An aspartate offers its negative charge from a strand of the target, an HxlR family transcriptional regulator from Actinomycetes, at a site that also spans helices and loops. The binder is a nanobody, numbered sequentially along its chain rather than by an antibody scheme. The structures here are computed, not measured, so every effect on binding is a prediction too.

Target: MATGLTGYDLLAEACPTRQVVYRLGDKWTLLVLYALSQRPHRFRELQRAVEGISQRMLTQTLRGLERDGLVDRAVAPTTPPQVTYSLTALGISLSDVVVRVRVWAYENIERIEIARHSYDAAADSDMQ

Starting nanobody: EVQLVESGGGLVQAGGSLRLSCVASGITSGELYAAWYRQPPGNERDWVATINGDYTFYADSVKGRFTVSRDNAKNTLYLQMNSLEPEDTATYYCWDFQYKIWGQGTLVTVSS

Here is the predicted structure of the unmutated complex.
């Protein structure tokens, strides 16, 4: 049946699962999830752990993660009370994927750098 | 109800070793995603180590001396502590990422 859609298709323009993939494609989102996979963080701790992220970008990233149900924002029962961010059950299920991305990146960055240098050298020759 | 119970704490001489256990009861799922924390006297809880699947993470202060591991069949988290220093003196707690609960803690005292 040509019109029966019973599942998701990531290559289809209207597929809602694209929204998740697009969010994970944001550099700050993966780094924030990686830091939270190690432990819960307060906002300033998370900002220090993810070097280079601005307060505005961290706020936006955390709001998106809360909206998707991946991160909880909670007031810690301390004195004074402090806001703590942690993974939800859904966020925990995603954390294995995030850690695997890190492992792959660490294992392959040198090969990627070699390829980049070769490409850039060839591109400079073509510009001549 | 899900509960975490730490054990294995005690008094140990500097340079010694100790193995802590954290038994999770009342859980029905497979892999433990959990962490060890410690609270030195008069201080806040500090993160020590985390285990998720085959991946482990350590605070800089304990790298190379402490090893976190687990036995999913026994729902038990372990912390092997070697080359202990007086600064390692603390109440040690386990924390479960899924249920977001703490154990009651086990006291480790490292004497010089």
């Amino acid at each position: 049946m040509a019109t029966g859609l019973t599942g998701y298709d990531l290559l289809a323009e209207a597929c809602p699962t694209r929204q998740v993939v697009y969010r994970l494609g944001d550099k700050w989102t993966l780094l924030v999830l990686y830091a939270l996979s190690q432990r819960p963080h307060r906002f300033r701790e998370l900002q220090r752990a993810v070097e280079g992220i601005s307060q505005r970008m961290l706020t936006q990233t955390l709001r998106g993660l809360e909206r998707d149900g991946l991160v909880d924002r909670a007031v810690a029962p301390t004195t004074p009370p402090q806001v703590t961010y942690s993974l939800t059950a859904l966020g925990i299920s995603l954390s294995d994927v995030v850690v695997r991305v890190r492992v792959w990146a660490y294992e392959n960055i040198e090969r990627i750098e070699i390829a980049r240098h070769s490409y850039d050298a060839a591109a400079d020759s073509d510009m001549q | 109800e899900v509960q975490l119970v730490e054990s294995g704490g005690g008094l140990v001489q500097a340079g010694g070793s100790l193995r802590l256990s954290c038994v999770a009861s009342g859980i029905t799922s497979g892999e433990l995603y959990a962490a060890w924390y410690r609270q030195p006297p008069g201080n806040e809880r500090d993160w020590v180590a985390t285990i998720n699947g085959d991946y482990t993470f350590y605070a800089d202060s304990v790298k190379g001396r402490f090893t976190v591991s687990r036995d999913n069949a026994k729902n038990t988290l372990y912390l092997q502590m070697n080359s202990l220093e007086p600064e390692d003196t603390a109440t040690y707690y386990c924390w479960d990422f899924q249920y977001k609960i703490w154990g009651q803690g086990t006291l480790v005292t490292v004497s010089s």

That aspartate is the target's D72. The site also includes the helical stretch from Y34 to Q38, the loop residues R39, P40 and R42, and a helical face running from I92 to V103. Each variant is built from the running best and compared with it, beginning with the starting nanobody.

Problem: What happens when K100S puts a serine into the binder's CDR3?

Solution: The variant is predicted to bind much more weakly. The lysine forms a salt bridge with the target's D72 and hydrogen bonds to S86 and the backbone of L87. Serine has neither the charge nor the reach, which probably explains why the model cannot place the binder reliably.

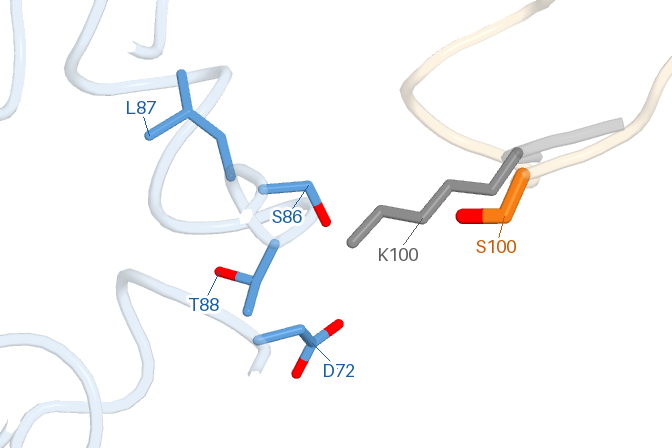
K100S beside the target's D72, S86 and L87, with the old side chain gray, the new one orange and target residues blue. Throughout, dashed lines are the polar contacts of just the one model drawn; a bond that most other predictions lack is treated as absent in the text.

Problem: Y33F removes a hydroxyl from CDR1. Does it matter?

Solution: Predicted binding is about the same. The tyrosine lies against the target's S37 and I92 and hydrogen bonds to the S37 backbone. Phenylalanine keeps only the I92 contact, so that hydrogen bond appears dispensable. With no gain, the substitution is not kept.

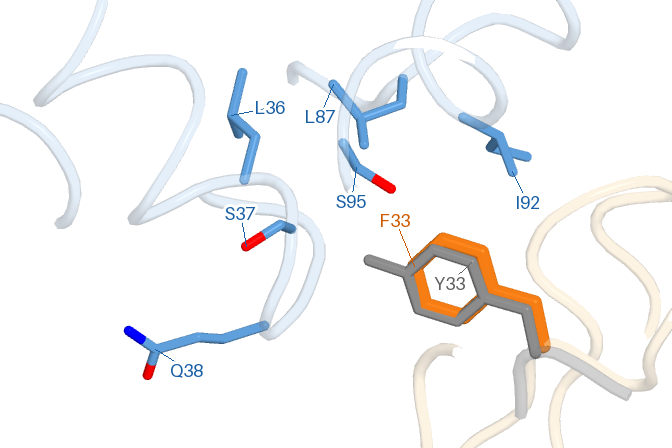
Y33F near the target's S37 and I92.

Problem: How does the binder fare with A34M in CDR1, D54G in CDR2 and Q98R in CDR3?

Solution: It is predicted to bind more weakly. Binder positions 34 and 54 make no lasting target contact before or after. The new arginine rests on the target's I92, which the glutamine only grazed, but the binder's W95 loses the target's P40 and its F97 loses Q38. Those losses may outweigh the gain, though no single substitution can be blamed.

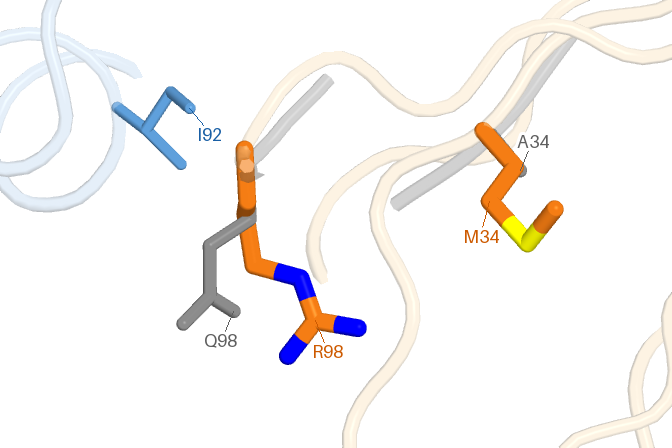
Q98R and A34M, shown with the target's I92.

Problem: Suppose CDR2 takes N52R, Y55H and F57H together. What follows?

Solution: Much weaker binding is predicted, and no dependable bound structure emerges. Originally, N52 hydrogen bonds to the target's S95, Y55 covers V99 and V103, and F57 lies against Y34 and Q38. Smaller, more polar histidines may cover these surfaces poorly, and arginine may be too long, but the effects cannot be separated.

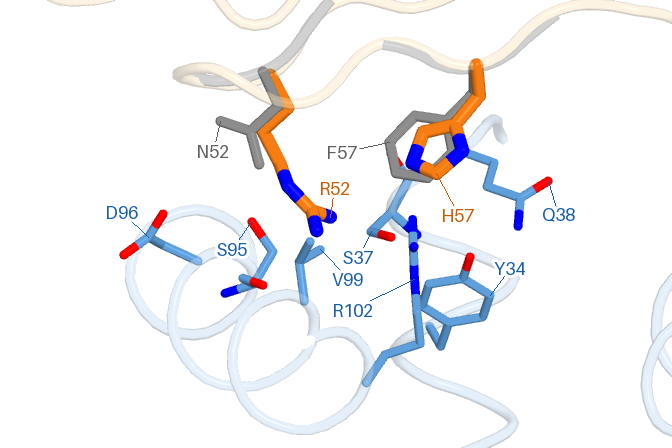
N52R and F57H laid onto the earlier pose, near the target's Y34, Q38 and S95.

Problem: Can glutamine stand in for the CDR3 lysine, as K100Q?

Solution: This variant is predicted to bind far more weakly, with its placement uncertain. Glutamine can donate hydrogen bonds, as lysine does to the target's S86 and L87, but it cannot form a salt bridge with D72. Polarity alone seems insufficient.

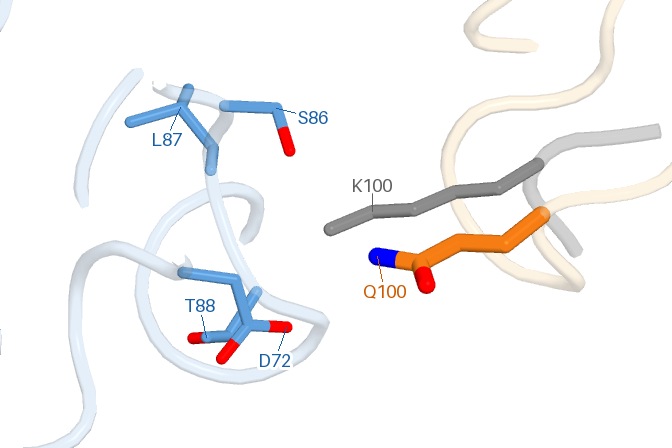
K100Q with the target's D72, S86 and L87.

Problem: What comes of combining Y33S, N52K and F97Y, one in each CDR?

Solution: The combination is predicted to bind much more weakly. It removes the ring beside the target's I92, replaces the amide bonded to S95 with a long cation, and adds a hydroxyl to the ring against Q38 and R39. The model finds no convincing fit, leaving the cause open.

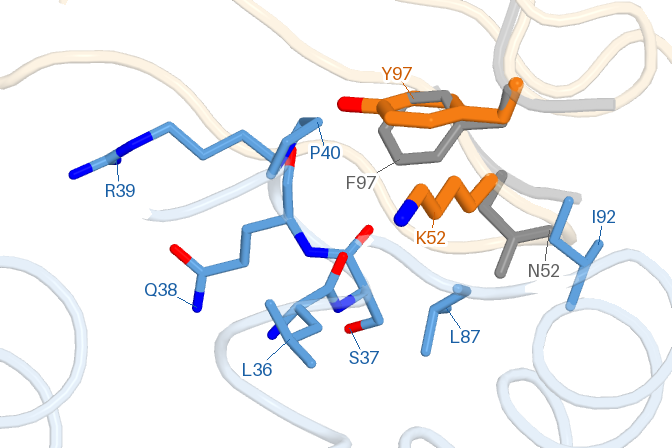
N52K and F97Y overlaid on the earlier pose, with the target's Q38, R39 and I92.

Problem: Now take T50Y and F57Y in CDR2, with K100T in CDR3. Tighter or weaker?

Solution: Far weaker, by prediction, and without a trustworthy pose. The binder's T50 nestles against the target's Q38 and hydrogen bonds to its backbone, so a tyrosine there may crowd both Q38 and the ring at binder position 57. Losing the charge that pairs with D72 could also be enough by itself.

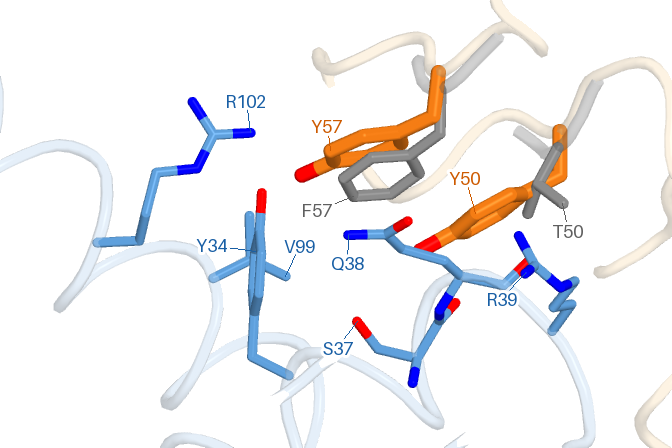
F57Y and T50Y placed on the earlier pose, near the target's Y34 and Q38.

Problem: What do Y55F and F57K in CDR2 do alongside K100R in CDR3?

Solution: Together they are predicted to weaken binding greatly, and the complex is poorly defined. Arginine retains a positive charge for the target's D72, though in a broader shape, while lysine replaces the ring against Y34 and Q38. Either change could hurt, as could the hydroxyl lost near V99 and V103.

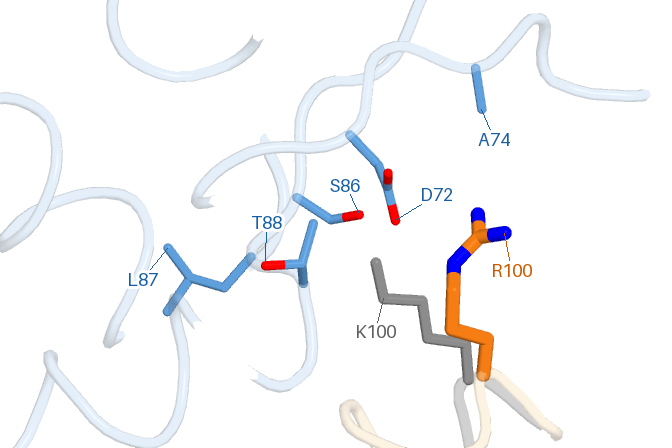
K100R superimposed on the earlier pose, beside the target's D72, S86 and L87.

Problem: T50N exchanges one small polar CDR2 residue for another. What is the effect?

Solution: The nanobody is predicted to bind much more weakly, with no secure placement. Threonine both touches the target's Q38 and bonds to its backbone. Asparagine lacks the methyl group and holds its polar atoms farther out, so this spot probably demands a particular shape.

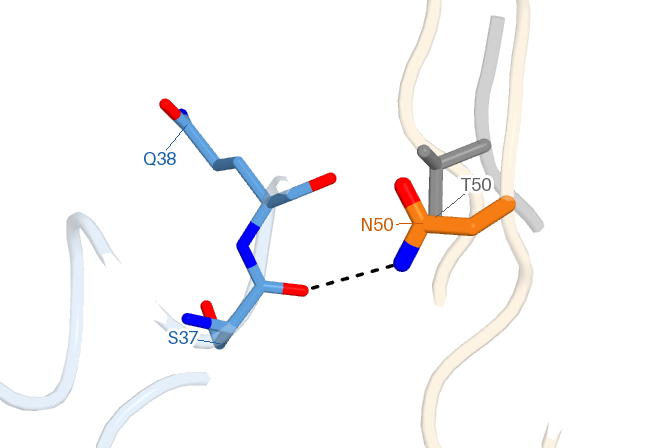
T50N next to the target's S37 and Q38.

Problem: How does an aromatic ring serve in CDR3, through K100F?

Solution: Predicted binding falls sharply, and the model settles on no clear arrangement. Phenylalanine offers neither a charge to the target's D72 nor a side-chain hydrogen bond to S86 or L87. Bulk apparently cannot replace those interactions.

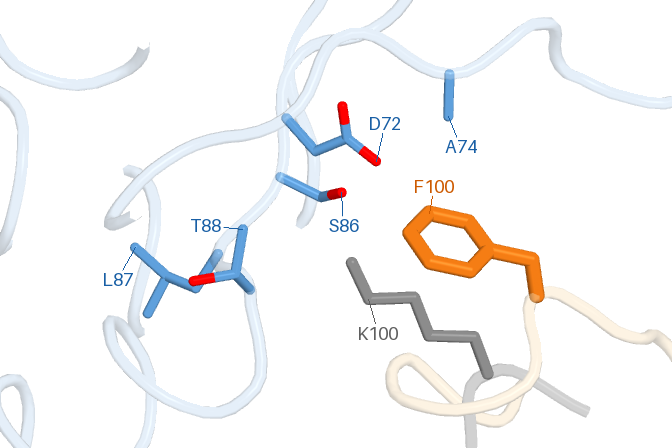
K100F among the target's D72, S86 and L87.

Problem: What if Y55K alone brings a positive charge into CDR2?

Solution: The variant is predicted to bind far more weakly, and its pose is unreliable. Tyrosine spreads a flat ring over the target's V99 and V103. A thin, charged lysine probably covers these valines badly, and the acidic D96 nearby evidently does not compensate.

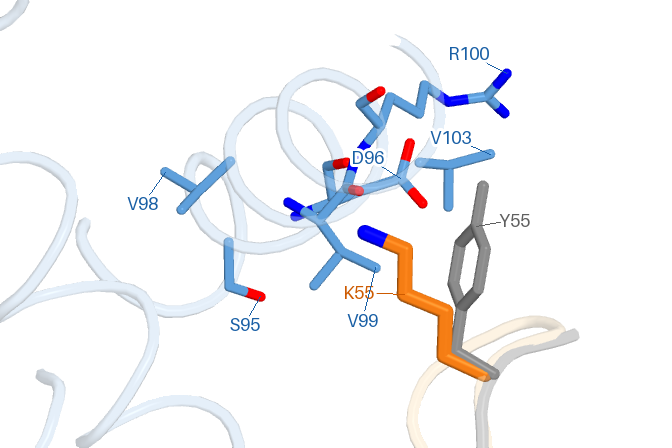
Y55K laid onto the earlier pose, near the target's D96, V99 and V103.

Problem: And with leucine in CDR3, as K100L?

Solution: A much weaker binder is predicted, with no credible docking. Leucine mimics the greasy stem of lysine but lacks the ammonium tip that serves the target's D72, S86 and L87. The tip, then, seems to be what counts.

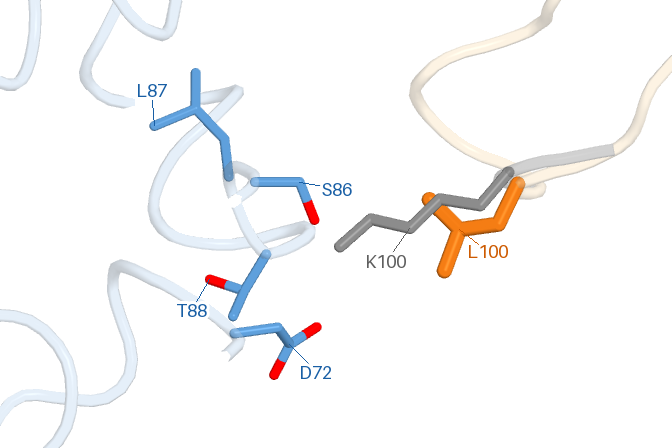
K100L overlaid on the earlier pose, with the target's D72, S86 and L87.

Problem: Where does a lysine in CDR1, Y33K, leave the design?

Solution: It is predicted to bind more weakly. The lysine stays against the target's I92 and gains a salt bridge with D96, while the binder's N52 takes over hydrogen bonding to the S37 backbone. The contacts alone do not explain the decline. An exposed salt bridge may simply repay too little of the cost of shedding water.

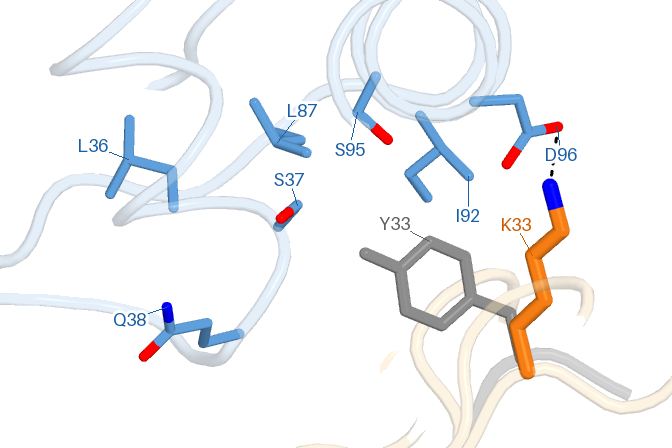
Y33K near the target's S37, I92 and D96.

Problem: Consider Y33R, F57E and F97Q, spread across the CDRs. What do they yield?

Solution: They yield a variant predicted to bind much more weakly, with no settled pose. Rings that lay against the target's Y34, S37, Q38, R39 and I92 all give way to flexible polar chains. Lost packing is a plausible cause, though each position's share is unknown.

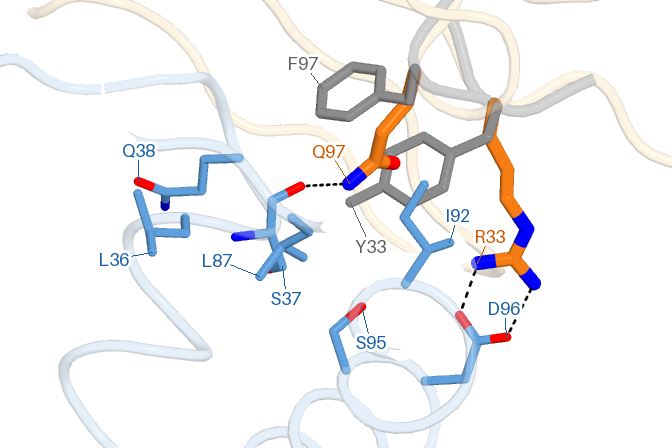
F97Q and Y33R with the target's S37, Q38 and I92.

Problem: T50V, Y55F and K100R each keep much of the original chemistry. How do they add up?

Solution: The prediction is for far weaker binding and an uncertain placement. Valine copies threonine's shape but has no hydroxyl to offer the target's Q38 backbone. The other substitutions alter the ring over V99 and V103 and the cation at D72, so this variant cannot tell us whether arginine alone would be tolerated.

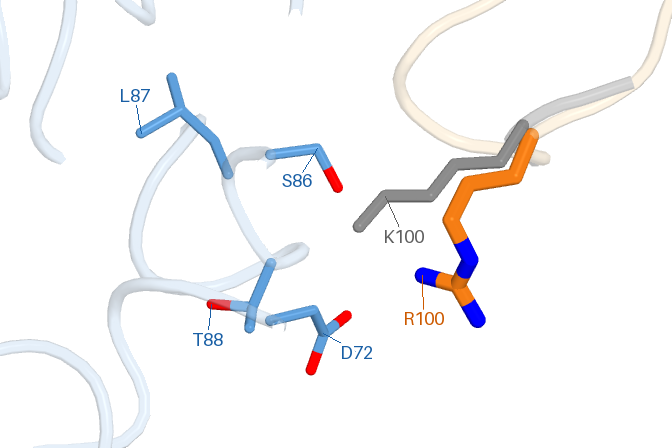
K100R set on the earlier pose, beside the target's D72, S86 and L87.

Problem: What is the result of Y33F and F97Y, with F57L in CDR2?

Solution: The set is predicted to bind much more weakly, and the model cannot position it with confidence. Y33F alone is neutral, so suspicion falls on the others. Leucine removes the flat face against the target's Y34 and Q38, and tyrosine adds a hydroxyl near Q38 and R39.

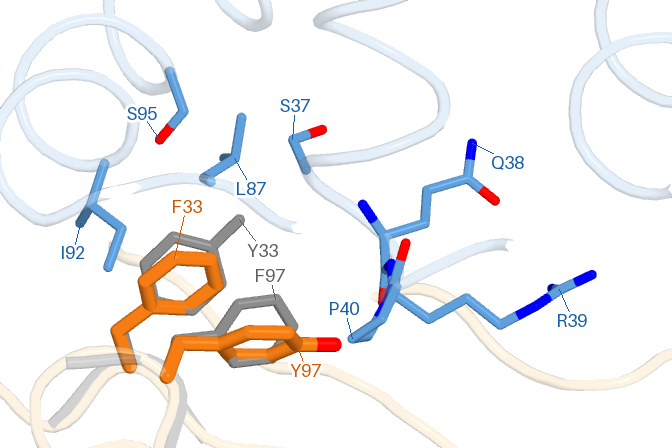
Y33F and F97Y laid onto the earlier pose, near the target's Q38, R39 and I92.

Problem: How do Y33R, Y55D and the CDR3 substitution W95K perform together?

Solution: Binding is predicted to be far weaker, with no well-supported complex. Charges replace the rings that covered the target's I92, V99, V103 and P40. These nonpolar partners offer a charge little in return for lost water, which may account for the result.

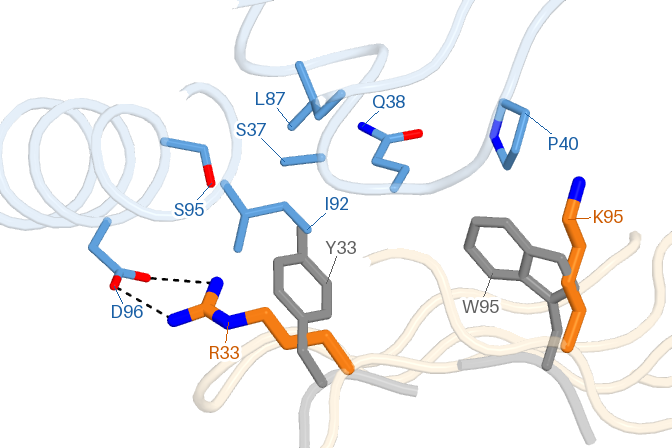
Y33R and W95K with the target's P40, I92 and D96.

Problem: What about Y33I in CDR1, with Y55W and F57Y in CDR2?

Solution: This variant is predicted to bind more tightly, and it becomes the running best, carrying all three substitutions forward. Isoleucine only brushes the target's I92, tryptophan covers V99 and V103, and the new tyrosine stays against Y34 and Q38. The binder's N52 shifts its hydrogen bond from the target's S95 to the S37 backbone. A larger ring over the valines may help, but no substitution is isolated here.

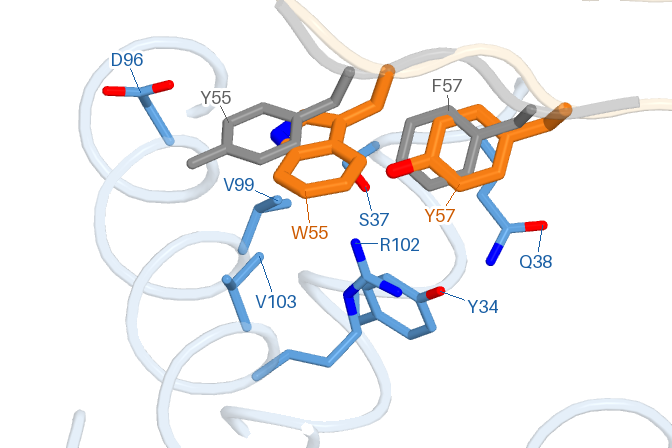
F57Y and Y55W near the target's Y34, Q38, V99 and V103.

Problem: On this new running best, what does restoring phenylalanine with Y57F do?

Solution: Tighter binding is predicted, and the substitution is kept. The ring still meets the target's Y34 and Q38, but its neighbors adjust: the binder's N52 regains its hydrogen bond to the target's S95, and W55 forms one with D96. The binder's D54 also comes close to D96, a potentially repulsive pairing. Removing the hydroxyl may let CDR2 sit more comfortably.

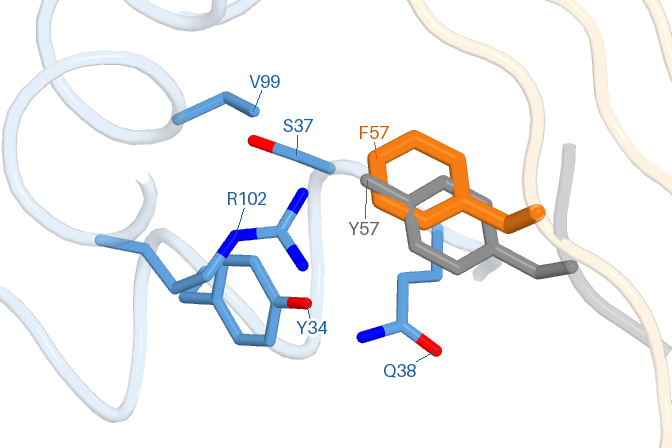
Y57F beside the target's Y34 and Q38.

This variant is the best overall. It differs from the start only by Y33I and Y55W and is predicted to bind much more tightly, although its modeled interface is only moderately certain.

Final nanobody: EVQLVESGGGLVQAGGSLRLSCVASGITSGELIAAWYRQPPGNERDWVATINGDWTFYADSVKGRFTVSRDNAKNTLYLQMNSLEPEDTATYYCWDFQYKIWGQGTLVTVSS

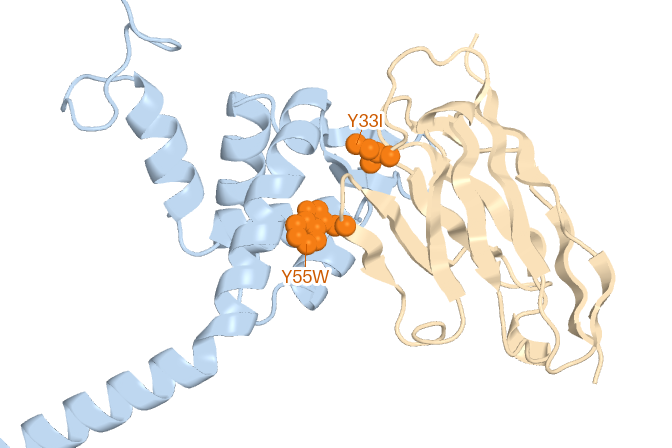
The final complex, with the target pale blue, the binder pale orange and side chains that differ from the start as orange spheres.

What does this target want? The predictions favor lysine at binder position 100, reaching the target's D72, S86 and L87, and threonine at binder position 50, fitted to Q38. They favor a large aromatic at 55, where tryptophan covers the target's V99, R100 and V103 and bonds to D96, and phenylalanine over tyrosine at 57, against Y34 and Q38.

The best design also keeps N52 bonded to the target's S37 and S95, with W47 on R39, W95 on P40, and F97 on Q38, R39 and I92, though none of these binder residues is tested alone. Binder position 33 seems more forgiving, provided it keeps a sizable hydrophobic side chain. The predictions argue against removing the charge at binder position 100, reshaping the threonine at 50, or trading interface rings for charged chains, even when a new salt bridge is on offer.